Target, the Arm DNA-binding domain-containing protein from Enterobacteriaceae, possibly one domain of a longer chain: MPPEEQKIINNQMIKSLEARSKPYKFSIGRGLFLLVNPTGSKCWRMKYRINGKEKSIAFGTWPDVTIN
Binder, the starting nanobody and first incumbent: QVQLQESGGGLVQAGGSLRLSCAASGRGFSSYDFGWFRQAPGKEREFVAAILRHYNPTKYVDSVKGRFTISRDNSKNTVYLEMNSLKPEDTAVYYCGATTKLSSRIYSTELYDYWGQGTQVTVSS

Modelled complex:
Amino acid sequence: MPPEEQKIINNQMIKSLEARSKPYKFSIGRGLFLLVNPTGSKCWRMKYRINGKEKSIAFGTWPDVTIN
Amino acid sequence: QVQLQESGGGLVQAGGSLRLSCAASGRGFSSYDFGWFRQAPGKEREFVAAILRHYNPTKYVDSVKGRFTISRDNSKNTVYLEMNSLKPEDTAVYYCGATTKLSSRIYSTELYDYWGQGTQVTVSS
Repeated sequence: MPPEEQKIINNQMIKSLEARSKPYKFSIGRGLFLLVNPTGSKCWRMKYRINGKEKSIAFGTWPDVTIN
Repeated sequence: QVQLQESGGGLVQAGGSLRLSCAASGRGFSSYDFGWFRQAPGKEREFVAAILRHYNPTKYVDSVKGRFTISRDNSKNTVYLEMNSLKPEDTAVYYCGATTKLSSRIYSTELYDYWGQGTQVTVSS
């Protein structure tokens, strides 16, 4: 199991995430993740549960929304 | 339930700096997203900046990017707005808002359930 979780989560690391042929998720933690689209856009999302179903909500794209 | 109190406003010359504080009392500070909004006379309350609850994602209105910094200190239950390179157009009453709701509309006043009383910022030319 790779220990990449010890990495500092910062804007440089996010910038380094490369697009792939299909959308993929890059987990930050506590339900927060980036959806990296084939276009190269990186969309912030938060997982939540409603009526027993897990869903996510988008709240902006990097770097319009950045990490402190 | 959270109660919010803004402080740190005042009169400052153009080009100057101010740091606003939003002290939160009550429980669950770490479960809230916070926003700063401002209202100039005769205008609607407009979005300035938001900071989200986990890992502190932040968003700014374009007119303040590079000049304002939102931050939070969970140990002091306080949200800050550091305002640099102030302009007369930044003159307004500044309000902090808080919400537990998750929404794509973090710029919208309707998302925020709790508000402070506001603090006046006046930037003279």

Residues are numbered sequentially along each chain as shown, not by an antibody scheme. The structures and the binding outcomes below are all computed; none has been measured.

The site on the target combines strand residues I28, L32, W44, M46, I57, A58, F59 and G60 with a loop running from D64 to N68. It is therefore largely hydrophobic, with a polar edge. In the starting model, the binder's CDR2 covers most of it. L52 and P57 lie against target F59, H54 against R30 and M46, and Y55 against I28, L32 and I67. Binder N56 and T58 pair backbone to backbone with target N68 and T66, and K59 forms a salt bridge with D64. From CDR3, L102 contacts M46 and Y48.

The first variant combines Y55L, N56R and L102K. Compared with the incumbent, it is predicted to produce looser binding, and the incumbent stays. Y55 had a broad contact with target I28, L32 and I67, N56 sat on N68, and L102 lay on M46 and Y48. The new contacts cannot be read reliably. One plausible factor is the charge that L102K brings to a hydrophobic contact, but the three substitutions are not separated.

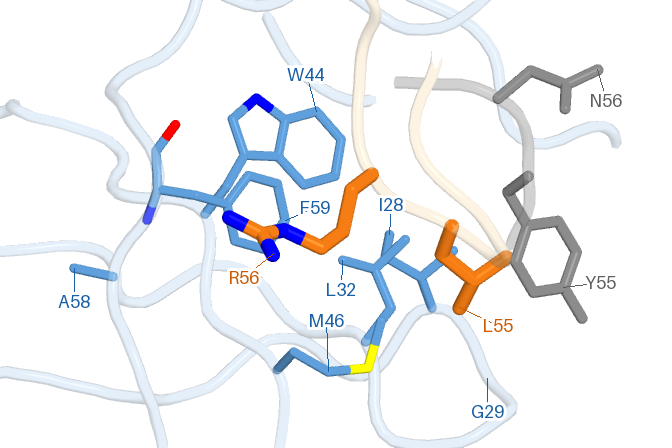
Close-up of Y55L and N56R, with the old side chains in gray, the new ones in orange and target residues including I28, L32, M46 and F59 in blue. Only one of the repeated predictions is pictured each time, with dashes for its possible hydrogen bonds; the text follows the consensus of the predictions, so the two can differ.

The next variant is T58A in CDR2. In complex with the target, it is modelled as an affinity-reducing change and is not carried forward. T58 hydrogen-bonds to target T66 through both backbone and side chain, and also rests on N68. Alanine lacks the hydroxyl and is smaller; either loss could contribute, and the model gives no dependable pose to decide between them.

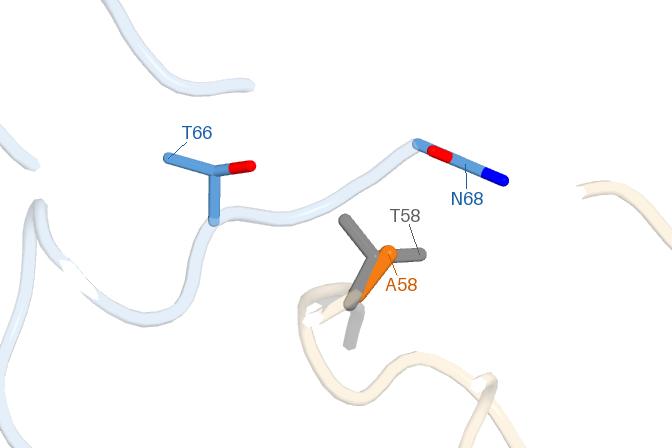
Close-up of T58A, with target residues T66 and N68.

N56Q follows, a substitution at the CDR2 residue facing the target's N68. The takeaway is that binding is predicted to deteriorate, so N56 is retained. N56 packs on N68 and pairs with it through the backbone. Glutamine keeps the amide but is longer, and the extra length may suit this close contact poorly.

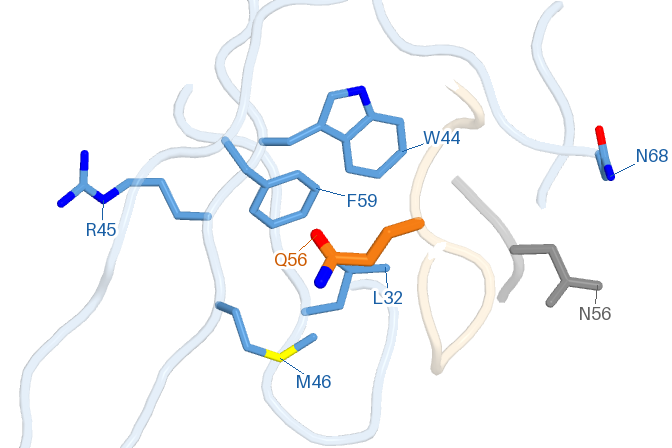
Close-up of N56Q, with target residues including W44, M46, F59 and N68.

The variant L52Y, P57Q, T58S changes three CDR2 positions together. Against the incumbent, it is expected to give looser binding, and none of the three is kept. L52 and P57 both touch target F59, P57 also reaches L32, and T58 bonds to T66. Placing polar glutamine against F59 and L32 is a likely cost, though the result belongs to the set and cannot be assigned to one member.

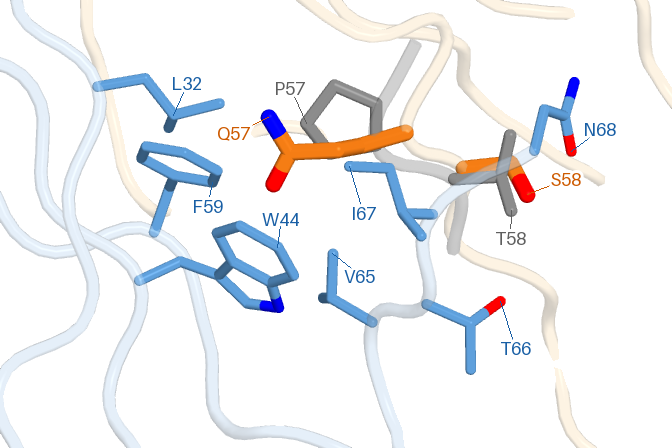
Close-up of P57Q and T58S, with target residues including L32, F59, T66 and N68.

In CDR3, L102Y replaces a leucine that contacts target M46 and Y48. For the complex, this is computed to be an affinity-reducing change, and the leucine remains. Tyrosine is larger and carries a polar hydroxyl, so it may fit less well where leucine sat. The variant's own contacts are too uncertain to confirm this.

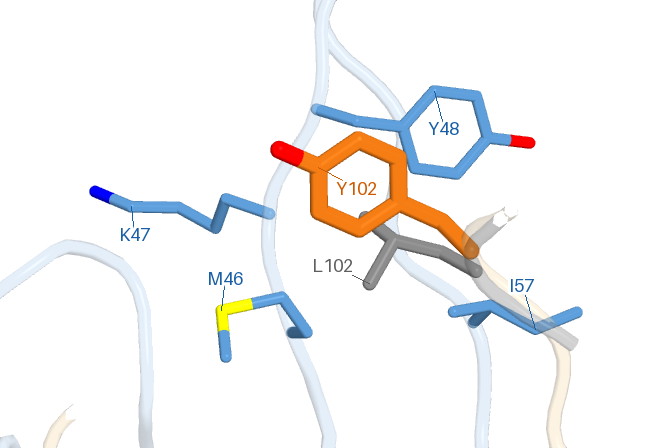
Close-up of L102Y, with target residues M46, K47, Y48 and I57.

S104L tests a larger, greasier side chain two residues further along CDR3. Binding is predicted to deteriorate, and S104 stays. The serine makes only slight contact with target I57, A58 and F59. Those neighbors might seem to welcome leucine, so hydrophobic matching alone does not account for the result; the added bulk may be hard to accommodate.

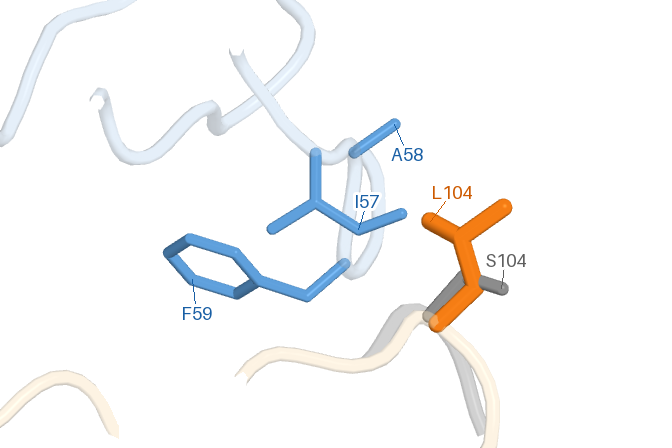
Close-up of S104L, with target residues I57, A58 and F59.

T58H, K59Y and S104Y are tried together. Relative to the incumbent, the variant is modelled with looser binding, and all three substitutions are dropped. T58 bonds to target T66, K59 pairs with D64, and S104 grazes I57, A58 and F59. Tyrosine at position 59 removes the positive charge opposite D64, a probable penalty, but the other two changes may matter as much.

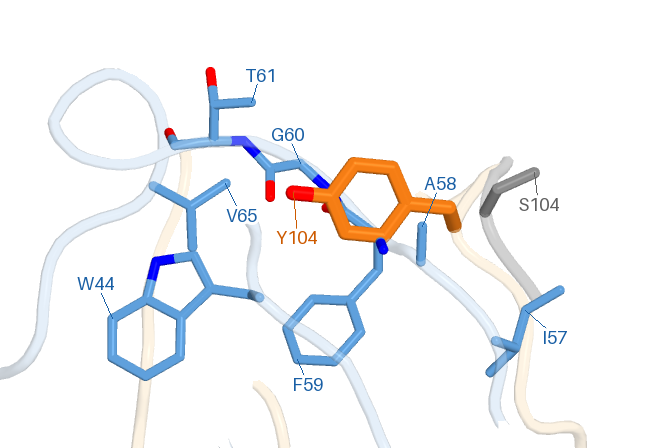
Close-up of S104Y, with target residues including W44, I57, F59 and V65.

The next combination is N56R, T58S, S104R. In complex with the target, it is predicted to be an affinity-reducing change, leaving the incumbent in place. N56 and T58 hold the polar edge at target N68 and T66, while S104 lies lightly by I57, A58 and F59. Arginine at 104 would put a long, charged chain beside hydrophobic residues, which is a reasonable suspect but not an isolated cause.

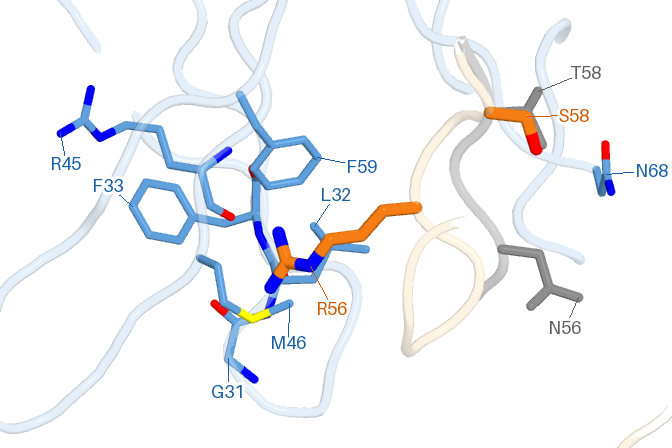
Close-up of T58S and N56R, with target residues including L32, M46, F59 and N68.

N56S, S103W and I106W join one CDR2 change to two in CDR3. The takeaway is a predicted deterioration in binding, and the incumbent is unchanged. N56 contacts target N68, S103 only brushes I57 and F59, and I106 has no steady contact. Two tryptophans add considerable bulk where little contact existed, which may disturb the loop, although N56S could also contribute.

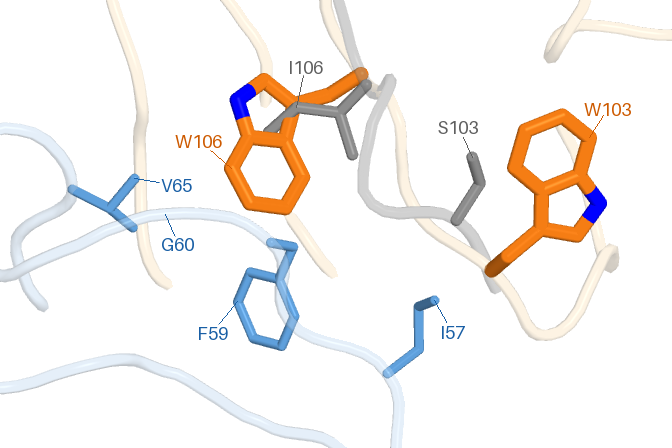
Close-up of S103W and I106W, with target residues I57, F59, G60 and V65.

L52F, Y55H and N56D alter three CDR2 residues. The variant is computed to bind more loosely than the incumbent, which therefore stands. L52 lies on target F59, Y55 spreads over I28, L32 and I67, and N56 meets N68. Histidine is smaller and more polar than tyrosine, so it may cover the hydrophobic patch less well. The trio does not show how L52F would behave without its partners.

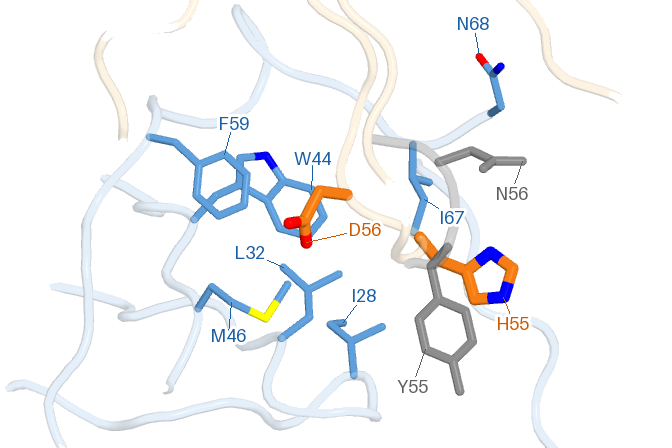
Close-up of Y55H and N56D, with target residues including I28, L32, I67 and N68.

I51L exchanges one CDR2 aliphatic residue for another. For the binder in complex, it is expected to be an affinity-reducing change, and I51 is kept. The isoleucine has only marginal contact with target N68, and the two side chains have the same size and polarity. The contacts do not explain this outcome.

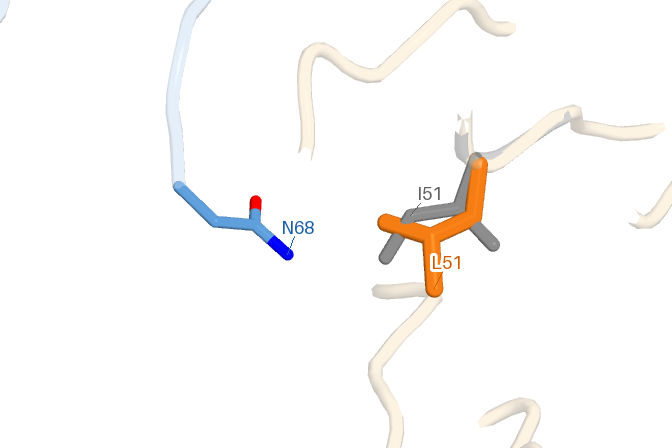
Close-up of I51L, with target residue N68.

Y55D places an acidic residue at the center of CDR2. Binding is predicted to deteriorate, so the tyrosine remains. Y55 contacts target I28, G29, R30, L32 and I67. Aspartate might attract R30, but it is small and charged, and probably cannot replace the tyrosine ring against the hydrophobic members of that group.

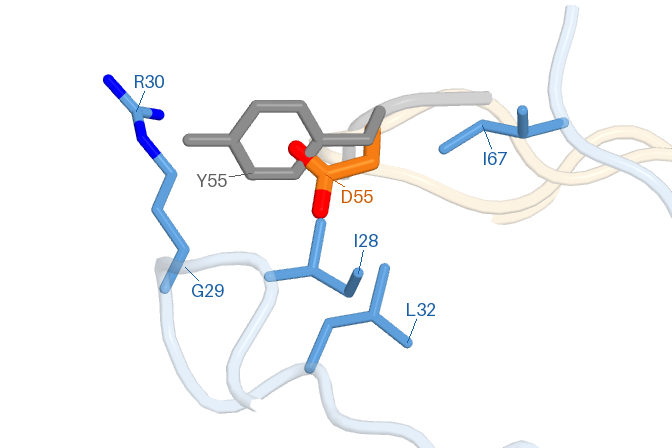
Close-up of Y55D, with target residues I28, G29, R30, L32 and I67.

H54Q, P57H and L102V span CDR2 and CDR3. Compared with the incumbent, this variant is predicted to produce looser binding, and nothing is carried forward. H54 touches target R30 and M46, P57 touches L32 and F59, and L102 touches M46 and Y48. Valine is shorter than leucine and may reach the target less fully, but the loss cannot be divided among the three.

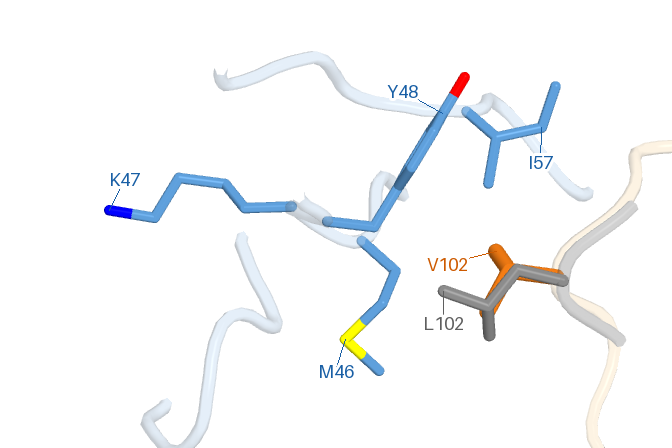
Close-up of L102V, with target residues M46, K47, Y48 and I57.

S103L is a single CDR3 substitution beside the strand that holds I57 and F59. It is modelled as an affinity-reducing change for the complex, and the serine stays. S103 makes only faint contact with those two target residues. As at 104, a greasy side chain facing greasy neighbors does not help here, and the sparse contacts leave the reason open.

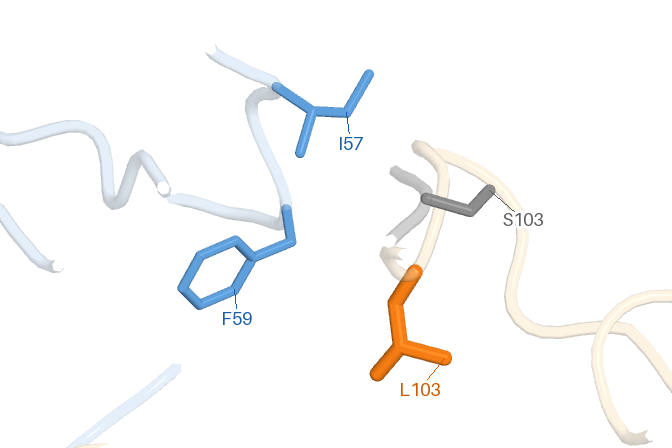
Close-up of S103L, with target residues I57 and F59.

Y55R puts a basic residue where the tyrosine covers the target's I28, G29, R30, L32 and I67. The takeaway is that binding is expected to deteriorate; Y55 is retained. Arginine is long enough to span some of this surface, but its positive charge suits neither the hydrophobic residues nor nearby R30, a likely reason for the loss.

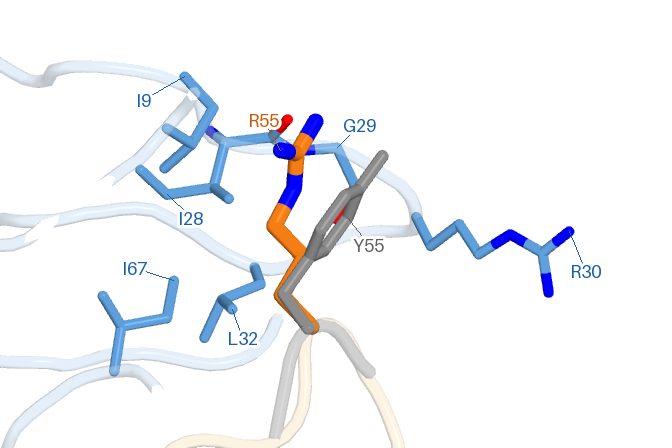
Close-up of Y55R, with target residues including I9, I28, R30, L32 and I67.

N56G removes the side chain at the CDR2 position next to target N68. Set against the incumbent, the variant is predicted to bind more loosely, and N56 is kept. The original contact combines backbone pairing with side-chain packing. Glycine could in principle keep the first but not the second, and it also makes the loop more flexible, so lost packing is a plausible cause.

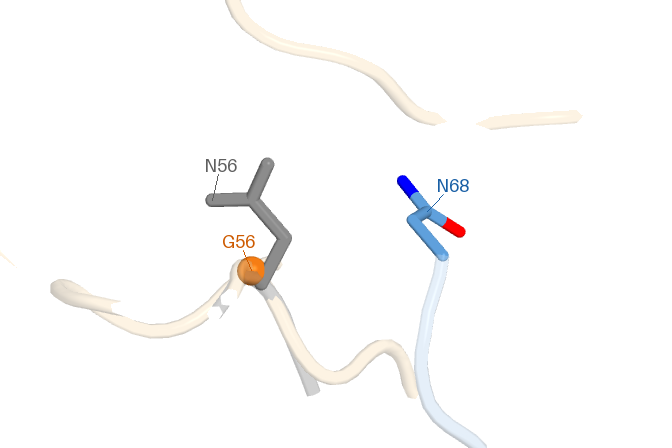
Close-up of N56G, with target residue N68.

L52F, H54F and T58V are introduced together in CDR2. In complex with the target, this variant is predicted to be a strongly affinity-enhancing change, and it becomes the incumbent with all three substitutions. F52 still contacts target F59 and adds V65; F54 keeps R30 and M46. V58 loses the side-chain hydrogen bond to T66 but retains the backbone pairing and the contact with N68. L102 gains I57 and S104 gains F59, while Y55 loses I67 and P57 loses L32. Added aromatic surface probably helps, but the share of each substitution is unknown.

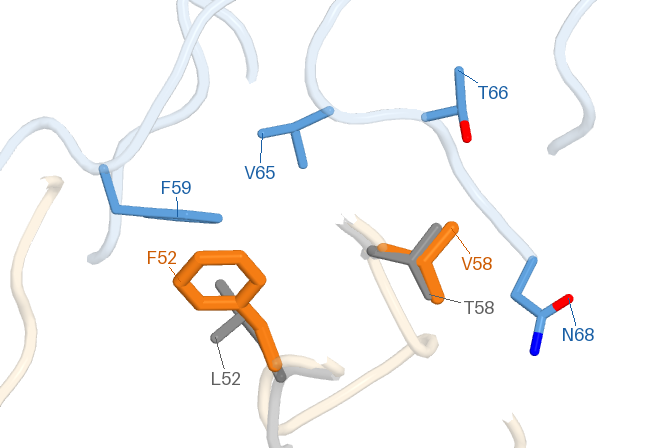
Close-up of T58V and L52F, with target residues F59, V65, T66 and N68.

F54S tests one of those new phenylalanines alone. Binding is predicted to deteriorate greatly, and F54 is retained. The phenylalanine lies on target R30 and M46; serine is small and polar and offers no comparable surface. This single change suggests that the new incumbent depends heavily on the aromatic ring at 54.

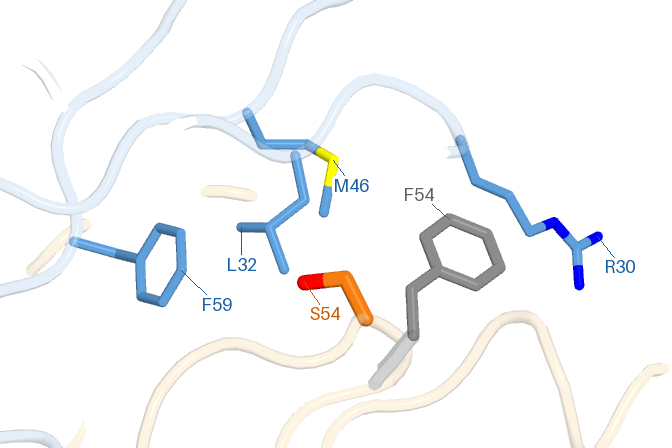
Close-up of F54S, with target residues R30, L32, M46 and F59.

P57L changes the CDR2 proline that now contacts only F59 on the target. Compared with the incumbent, it is predicted to produce tighter binding, a plain gain, and L57 is carried forward. The leucine keeps F59 and adds L32, W44, V65 and I67. L102 also gains F59, and K59 now packs on D64 rather than V65, while F54 and Y55 both lose R30. The larger hydrophobic contact made by L57 is the likely source of the gain.

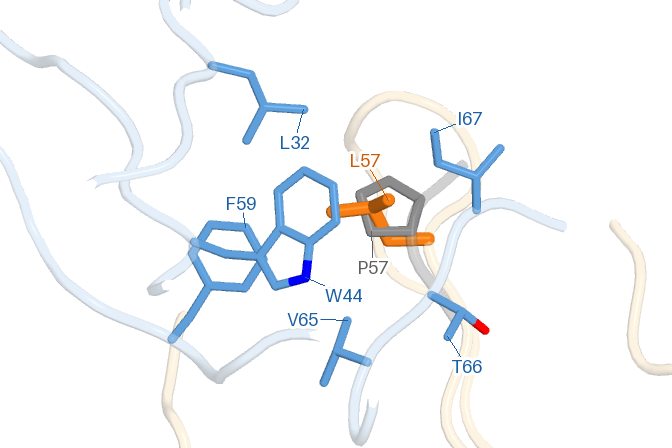
Close-up of P57L, with target residues L32, W44, F59, V65, T66 and I67.

That variant is the overall best. It differs from the starting nanobody by L52F, H54F, P57L and T58V, and is predicted to bind far better.

Final design: QVQLQESGGGLVQAGGSLRLSCAASGRGFSSYDFGWFRQAPGKEREFVAAIFRFYNLVKYVDSVKGRFTISRDNSKNTVYLEMNSLKPEDTAVYYCGATTKLSSRIYSTELYDYWGQGTQVTVSS

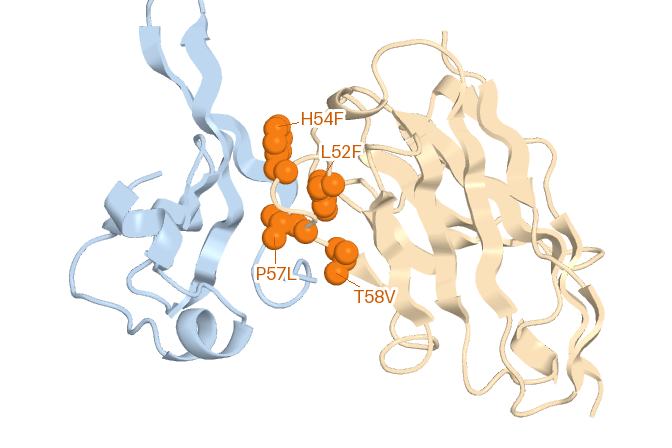
The whole final complex, with the target in pale blue, the binder in pale orange and the side chains that differ from the start as orange spheres.

The predictions favor a binder that lays a hydrophobic CDR2 across this target. Position 57 wants a leucine, which reaches L32, W44, F59, V65 and I67. Position 54 wants an aromatic ring over M46, and serine there is costly. Phenylalanine at 52 suits F59 and V65 in the best design, though it was never tested alone. Y55 is best left as tyrosine over I28 and L32, since neither acid nor base replaces it.

At the polar edge, the predictions favor asparagine at 56 and the backbone pairing of residue 58 with T66. Valine is accepted at 58 alongside the two phenylalanines, whereas alanine in the original setting is not. K59 should keep its positive charge opposite D64. In CDR3, L102 serves M46, I57 and F59 and is best kept, as are the small serines at 103 and 104. What to avoid is charge or polarity over the hydrophobic patch, and extra bulk in CDR3, even when it is hydrophobic.